The target is the bacterial small ribosomal subunit protein uS9.

Target sequence: MQETKEKFIQKTGRRKTAIARVRLLKPGKGHIIVNEQPVDHYFSDIYRAENHILKPLILVGLDKKFDLSIKVEGGGKNAQIDAIKLAIARTIISYDEKYKTTLKKEGFLTRDSRMKERKKYGLKRARKAPQFRKR

Starting binder sequence: GEEEQEAIDEVLAELAEDLEEFEKLIEAARKEKSPEYRELFLLAAKYIGEDFAETAEEIAAHPAPREHQRRRLRELKARHRRLMARFRRAQ

Here is the predicted structure of the unmutated complex.
């Protein structure tokens, strides 16, 4: 595990037409914001949405270690939650790859056939991610 | 090459989206009554501001950007500077 003073880990996830970008923030207390709102405000119409979102973190014992800043668009709210969970699982692997086997075994990782290796052209953010854009 | 140009354009677009989020997080923090969520909005905004500065420096130092991309970067940097002033006042 490599600890830095820097910022955040960012990953994306997709489910149907829903796209989620998750930023894993350090240090944290397990709080979640979605689209500039507390999670329970954004997902007020989904029973236990926060618990569903936290499942990958709870599985690996990290649910109180980070805060999450999430952006979602597209699809319905349930598809958005699924996209978020995939993105979170990917942030956990980026944080420490030792969790990959556990997350895969429990079904939190699916292959995304649209993920491709990208060159870094001297830029940290040169890798292409699913775009979180308005039409 | 063209692949570098596409990557630079994608990063510039991501920076623009980040500045939109930055502004919204500052405003959310101003409205939020919960101290814990206010702190989270401000922390998320802080990290965007810092990440923008690092990424902008990388693009500015990179040899590949064309003039229209450098002009776009200057526009984004000006907006970032104004938002940083608002962020500092919101703390």
């Amino acid at each position: 595990m490599q600890e830095t003073k820097e910022k955040f880990i960012q990953k994306t996830g997709r489910r149907k037409t829903a796209i989620a970008r998750v930023r894993l923030l350090k240090p944290g207390k397990g709080h979640i914001i979605v689209n500039e709102q507390p999670v329970d405000h954004y997902f007020s119409d989904i029973y236990r949405a926060e618990n569903h979102i936290l499942k990958p973190l709870i599985l690996v014992g990290l649910d109180k270690k980070f805060d999450l800043s999430i952006k979602v668009e597209g699809g319905g709210k349930n598809a958005q939650i699924d996209a978020i969970k995939l993105a979170i699982a990917r942030t956990i692997i980026s944080y420490d790859e030792k969790y990959k086997t556990t997350l895969k075994k429990e079904g939190f990782l699916t292959r995304d056939s649209r993920m491709k290796e990208r060159k870094k052209y001297g830029l940290k953010r040169a890798r292409k991610a699913p775009q979180f854009r308005k039409r | 090459g063209e692949e570098e140009q596409e990557a630079i354009d994608e990063v510039l677009a991501e920076l623009a989206e980040d500045l939109e989020e930055f502004e919204k997080l500052i405003e959310a923090a101003r409205k939020e009554k919960s101290p814990e969520y206010r702190e989270l909005f401000l922390l998320a905004a802080k990290y965007i501001g810092e990440d923008f500065a690092e990424t902008a420096e990388e693009i500015a130092a990179h040899p590949a950007p064309r003039e229209h991309q450098r002009r776009r970067l200057r526009e984004l940097k000006a907006r970032h500077r104004r938002l940083m002033a608002r962020f500092r006042r919101a703390q």

Every structure here is computed, and every effect on binding comes from a calculation rather than an experiment.

Can you tell me if changing the binder's glutamate 14 to tryptophan, at a salt bridge with the target's Arg125, compromises binding? Yes, predicted binding is compromised. The tryptophan rests against the target's Arg118, Tyr121, Lys134 and Arg135, but this packing apparently cannot make up for the lost charge pair. The starting binder remains the working design.

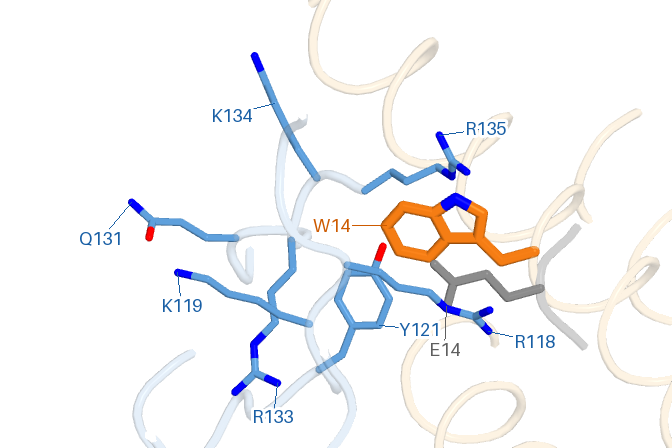
Glutamate 14 to tryptophan near the target's Arg118, Tyr121, Lys134 and Arg135, with the old side chain gray, the new one orange and target residues blue. These views use one predicted model apiece and draw its polar contacts as dashes; the text counts only contacts that most of the models share.

The binder's Tyr37 lies against the target's Ile33 and Pro38, so does a candidate with tyrosine 37 to leucine bind more tightly than the working design? No, modelled binding is far weaker. Leucine reaches only Pro38, and the binder's Asp18 and Glu21 lose their salt bridges to the target's Arg23. The broad ring probably helps seat the binder.

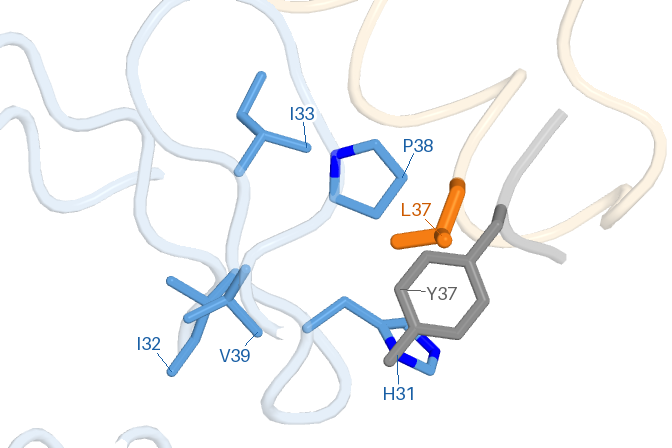
Tyrosine 37 to leucine beside the target's His31, Ile33 and Pro38.

Weaker or stronger: the binder with serine 34 to aspartate, glycine 49 to alanine and glutamate 57 to arginine, where none of the old residues steadily touches the target? Much weaker, by prediction. No reliable binding arrangement emerges. The contacts do not explain this, and no single substitution can be blamed.

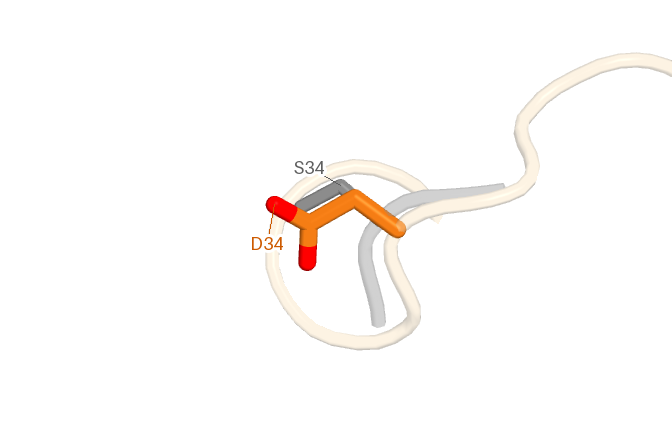
Serine 34 to aspartate, overlaid on the working design's pose, with no target residue near enough to draw.

The binder's Ala7 touches the target's Tyr121, Phe41 covers the target's Ile33 and residues 36 to 38, and Ala85 has no steady partner. So if I introduce alanine 7 to phenylalanine, phenylalanine 41 to tyrosine and alanine 85 to glutamate, does binding go down? Yes, computed binding drops sharply. The binder shifts: Phe7 meets the target's Leu123, Tyr41 keeps only Ile33 and Glu36, and the first helix loses its hold on Tyr121. Added bulk at either contact could be responsible.

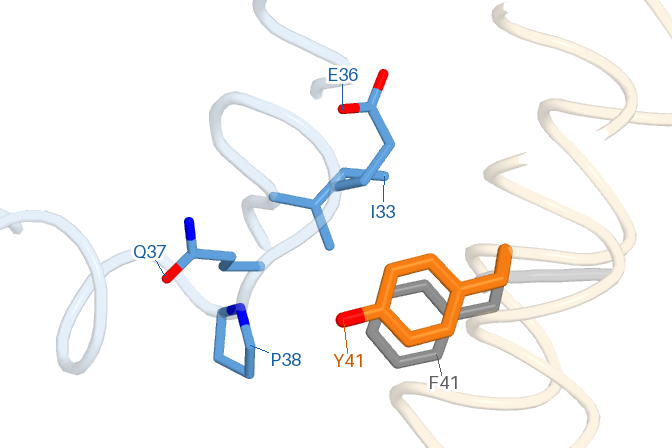
Phenylalanine 41 to tyrosine among the target's Ile33, Glu36, Gln37 and Pro38.

May I ask whether leucine 25 to asparagine, at a binder position that leans on the target's Glu36, makes it bind less or more avidly? Far less avidly, the model predicts, and it cannot place the binder with confidence. A small polar side chain may lose nonpolar packing that supports both the contact and the binder's helices.

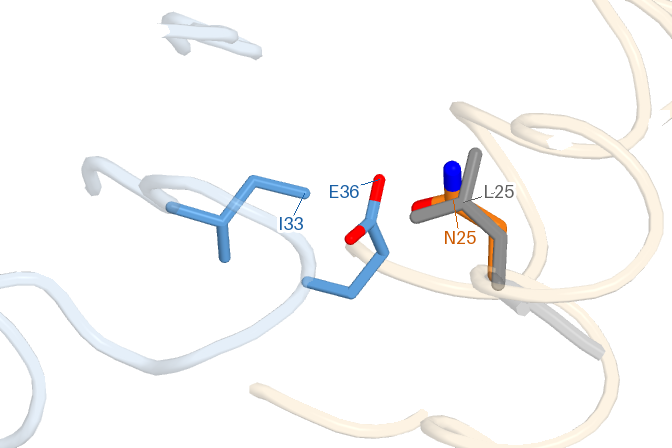
Leucine 25 to asparagine, overlaid on the working design's pose, near the target's Ile33 and Glu36.

Is glutamate 3 to lysine, at a binder position hydrogen-bonded to the target's Tyr121, likely to gain or lose affinity? It is predicted to lose affinity. Lysine still touches Tyr121 but makes no hydrogen bond, and new contacts elsewhere do not compensate. A hydrogen-bond acceptor probably suits this basic stretch of the target better than another positive charge.

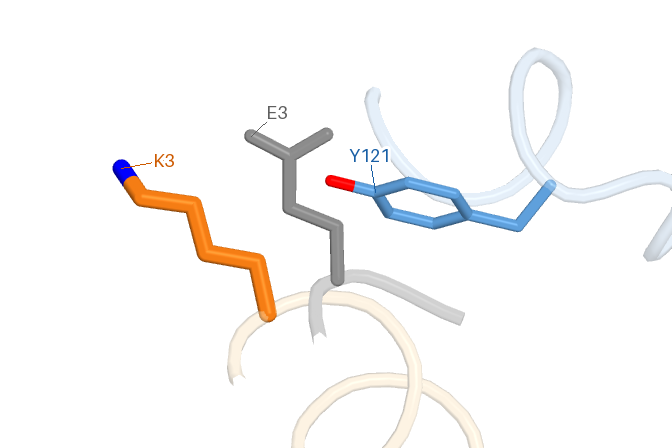
Glutamate 3 to lysine next to the target's Tyr121.

Do valine 11 to glutamate, glutamate 57 to arginine and proline 65 to valine compromise binding, given that only the binder's Val11 has a steady partner, the target's Arg125? Yes, predicted binding suffers. None of the new residues makes a lasting contact, the binder moves, and its Asp18, Asp51 and Thr55 all let go of Arg125. Losing the valine's packing is a plausible cause, though the substitutions are not separated.

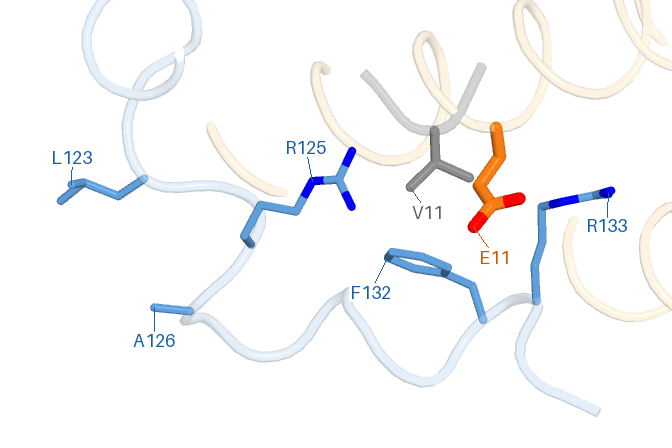
Valine 11 to glutamate near the target's Leu123, Arg125 and Ala126.

Does the binder hold more tightly with glutamate 4 to lysine, glutamate 21 to leucine and tyrosine 37 to phenylalanine? Glu4 touches the target's Tyr121, Glu21 pairs with Arg21 and Arg23, and Tyr37 covers Ile33 and Pro38. No, computed binding is much weaker, with no dependable placement. Removing two acids that face a basic target may contribute, but the tyrosine's hydroxyl goes too, so the cause is open.

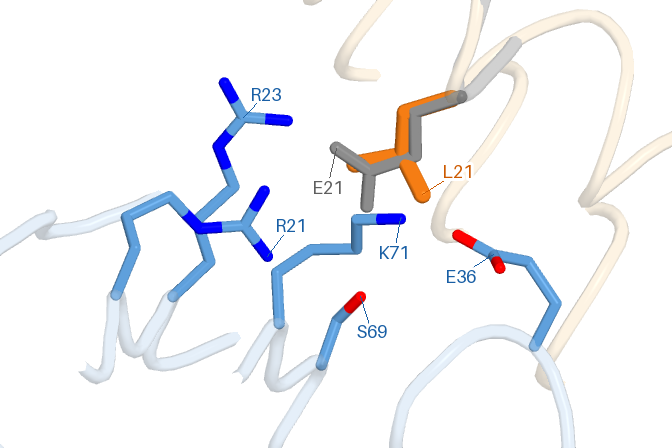
Glutamate 21 to leucine, overlaid on the working design's pose, near the target's Arg21, Arg23 and Lys71.

Weaker or stronger: lysine 24 to asparagine, where the binder's lysine touches the target's Glu36 and sits near the like-charged Lys71? Neither, in the prediction. Asparagine keeps the Glu36 contact and removes the charge clash, while the binder's Leu43 slips off the target's Leu25. The position seems tolerant, and the working design stays as it is.

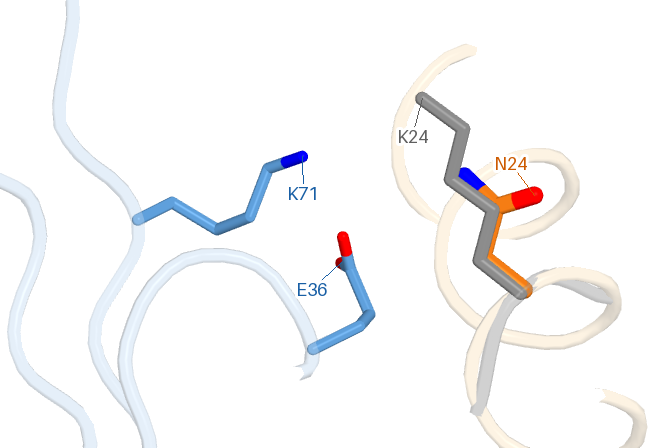
Lysine 24 to asparagine beside the target's Glu36 and Lys71.

If I introduce glutamate 21 to proline alone, at the binder's salt bridges with the target's Arg21 and Arg23, does binding go down? Yes, modelled binding falls steeply. Proline only grazes the target's Glu36 and Lys71. It cannot pair with the arginines and probably strains the first helix too.

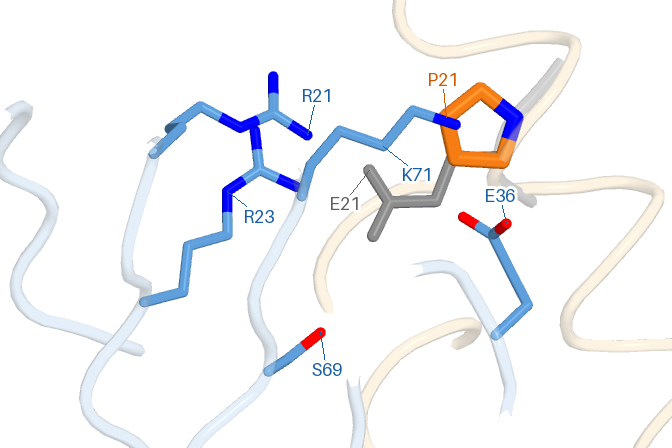
Glutamate 21 to proline near the target's Arg21, Arg23, Glu36 and Lys71.

Would leucine 43 to tyrosine, where the binder meets the target's Leu25, make it bind less or more avidly? Much less avidly, by prediction. Tyrosine adds packing on the target's Pro27 and hydrogen bonds to the backbone of Lys26 and Pro27, but the binder shifts, losing contacts with Tyr121 and Arg125. The rigid ring seems to fit only at the expense of distant contacts.

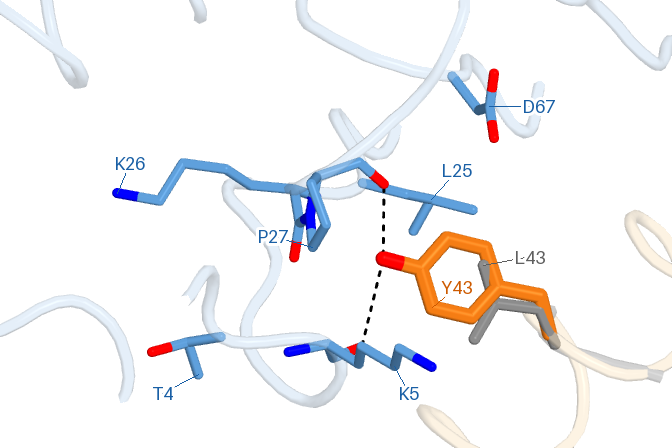
Leucine 43 to tyrosine against the target's Leu25, Lys26 and Pro27.

Are alanine 7 to valine, glutamate 36 to aspartate and phenylalanine 87 to leucine likely to gain or lose affinity? The binder's Ala7 touches the target's Tyr121, its Glu36 touches His31, and Phe87 has no steady partner. A large loss is predicted, and no convincing complex forms. Valine and aspartate both favor helices less than the residues they replace, but the contacts do not identify a cause.

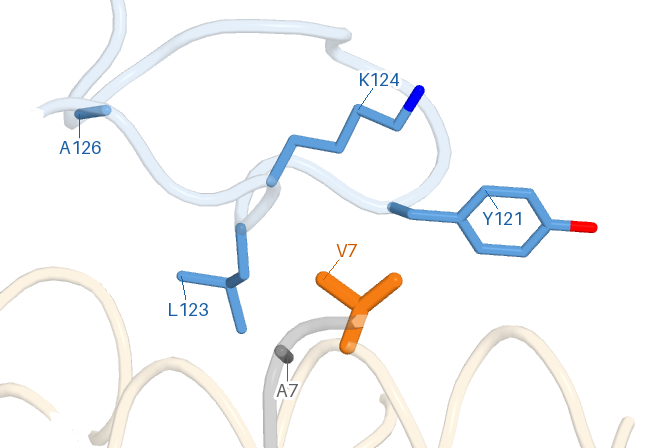
Alanine 7 to valine near the target's Tyr121, Leu123 and Ala126.

The binder's Tyr47 rests on the target's Lys7, Phe8 and Leu25 and hydrogen-bonds to the Lys26 backbone, so does tyrosine 47 to tryptophan compromise binding? Yes, severely in the model, which finds no trustworthy placement. The double ring may be too large for this site.

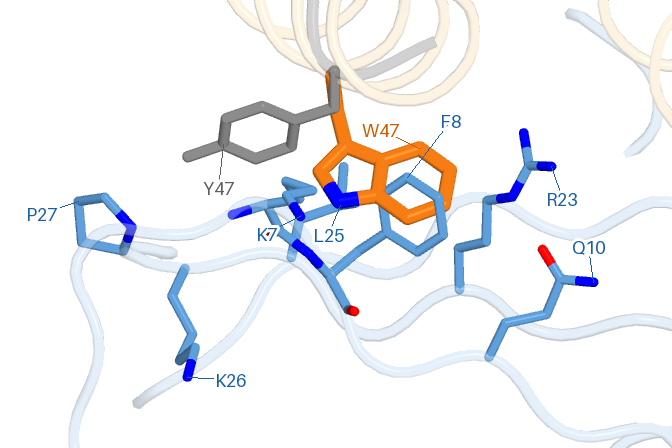
Tyrosine 47 to tryptophan, overlaid on the working design's pose, near the target's Lys7, Phe8, Leu25 and Lys26.

The binder's Leu40 sits against the target's His31, Ile32, Ile33 and Asp67, so does a candidate with leucine 40 to valine bind more tightly? Yes, it is predicted to bind more tightly, and it becomes the working design. Valine keeps all those partners except Ile32, while the binder's Tyr37 gains the target's His31 and Glu58 gains Leu123. The shorter side chain probably lets the helix settle more snugly.

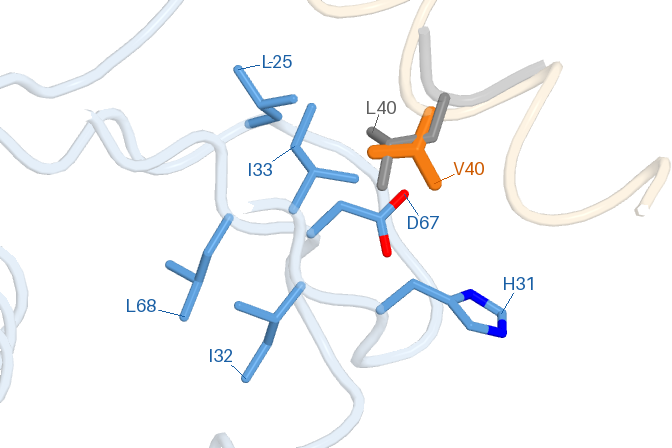
Leucine 40 to valine against the target's His31, Ile32, Ile33 and Asp67.

Weaker or stronger: leucine 43 to arginine, tyrosine 47 to phenylalanine and aspartate 51 to glutamate together? The binder's Leu43 touches the target's Leu25, Tyr47 touches Lys7, Phe8, Leu25 and the Lys26 backbone, and Asp51 now touches only Phe8. Stronger, by prediction, and all three enter the working design. Arg43 keeps the Leu25 contact, hydrogen-bonds to the target's backbone at Leu25 and Pro27, and pairs with its Asp67. Phe47 lies across the target's Phe8, Ile9, Gln10, Arg23 and Leu25, and Glu51 pairs with Arg125. Arginine may fit where tyrosine does not because it is flexible and finds an acid, but this candidate cannot divide the credit.

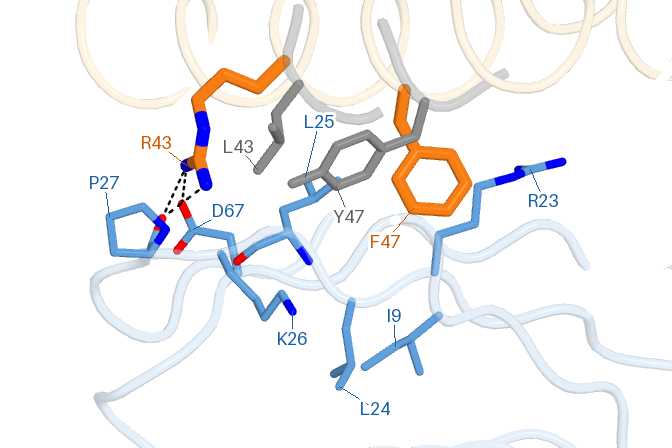
Tyrosine 47 to phenylalanine and leucine 43 to arginine near the target's Ile9, Arg23, Leu25, Pro27 and Asp67.

So if I introduce glutamate 51 to leucine, where the binder touches the target's Phe8 and pairs with Arg125, does binding go down? Yes, computed binding drops heavily, and the binder's position becomes uncertain. Leucine might pack on Phe8, but it cannot balance the arginine's charge, which probably matters more.

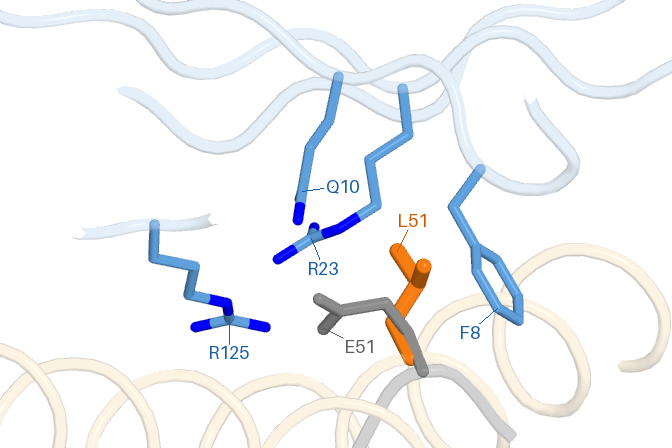
Glutamate 51 to leucine, overlaid on the working design's pose, near the target's Phe8 and Arg125.

Do glutamate 32 to aspartate, arginine 43 to proline and glutamate 51 to arginine make the binder hold less or more avidly? Its Glu32 only brushes the target's Pro38, Arg43 grips Leu25, Pro27 and Asp67, and Glu51 meets Phe8 and Arg125. Far less avidly, the model predicts, with no reliable arrangement. Proline could break the second helix and arginine could repel the target's Arg125; either might be enough.

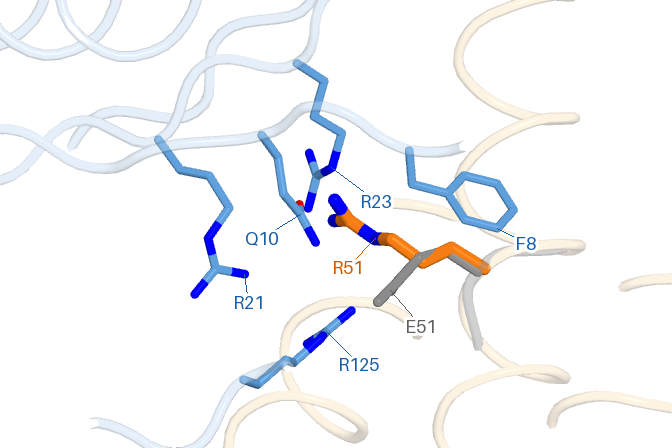
Glutamate 51 to arginine, overlaid on the working design's pose, near the target's Phe8, Arg23 and Arg125.

Is glutamate 51 to aspartate, at that same contact with the target's Phe8 and Arg125, likely to gain or lose affinity? Likely neither; predicted affinity holds, and the working design keeps glutamate. Aspartate retains both partners and adds a hydrogen bond to the target's Gln10. Charge seems to matter more than length here, which suggests that the three-substitution gain comes mainly from position 43, position 47 or both.

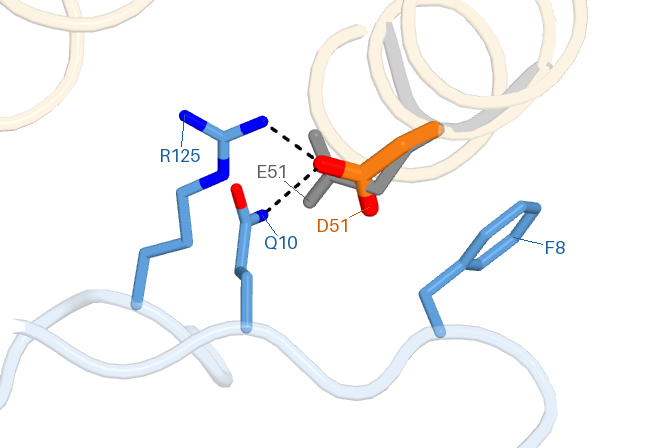
Glutamate 51 to aspartate beside the target's Phe8, Gln10 and Arg125.

The best design overall carries leucine 40 to valine, leucine 43 to arginine, tyrosine 47 to phenylalanine and aspartate 51 to glutamate, and is predicted to bind far better than the starting binder.

Final sequence: GEEEQEAIDEVLAELAEDLEEFEKLIEAARKEKSPEYREVFLRAAKFIGEEFAETAEEIAAHPAPREHQRRRLRELKARHRRLMARFRRAQ

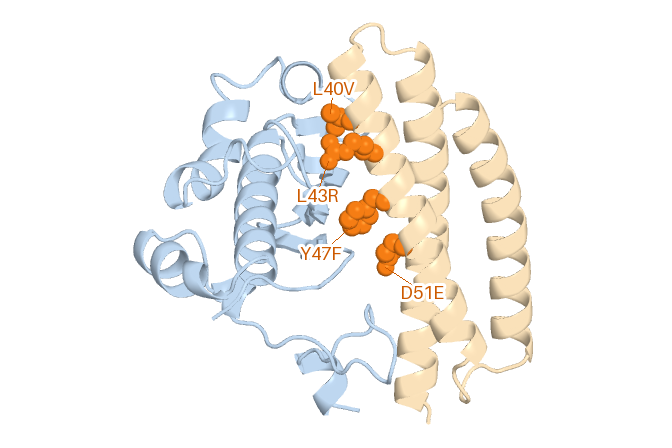
The final complex, with the target pale blue, the binder pale orange and the substituted side chains as orange spheres.

What does this target want from a binder? The predictions favor acids at binder positions 14, 18, 21 and 51, facing the target's Arg21, Arg23 and Arg125, and a hydrogen-bond acceptor at position 3 for its Tyr121. Along the binder's second helix, they favor aromatic rings at 37 and 41 and a compact valine at 40 over the target's Ile33 region. They also favor the pairing of arginine at 43, reaching the target's Asp67, with phenylalanine at 47, lying across its Phe8 and Leu25. The binder's Leu25 appears worth keeping, while position 24 accepts asparagine. The predictions argue against removing the arginine-facing acids, putting proline in the contact helices, or adding a bulky ring such as tyrosine at 43 or tryptophan at 47.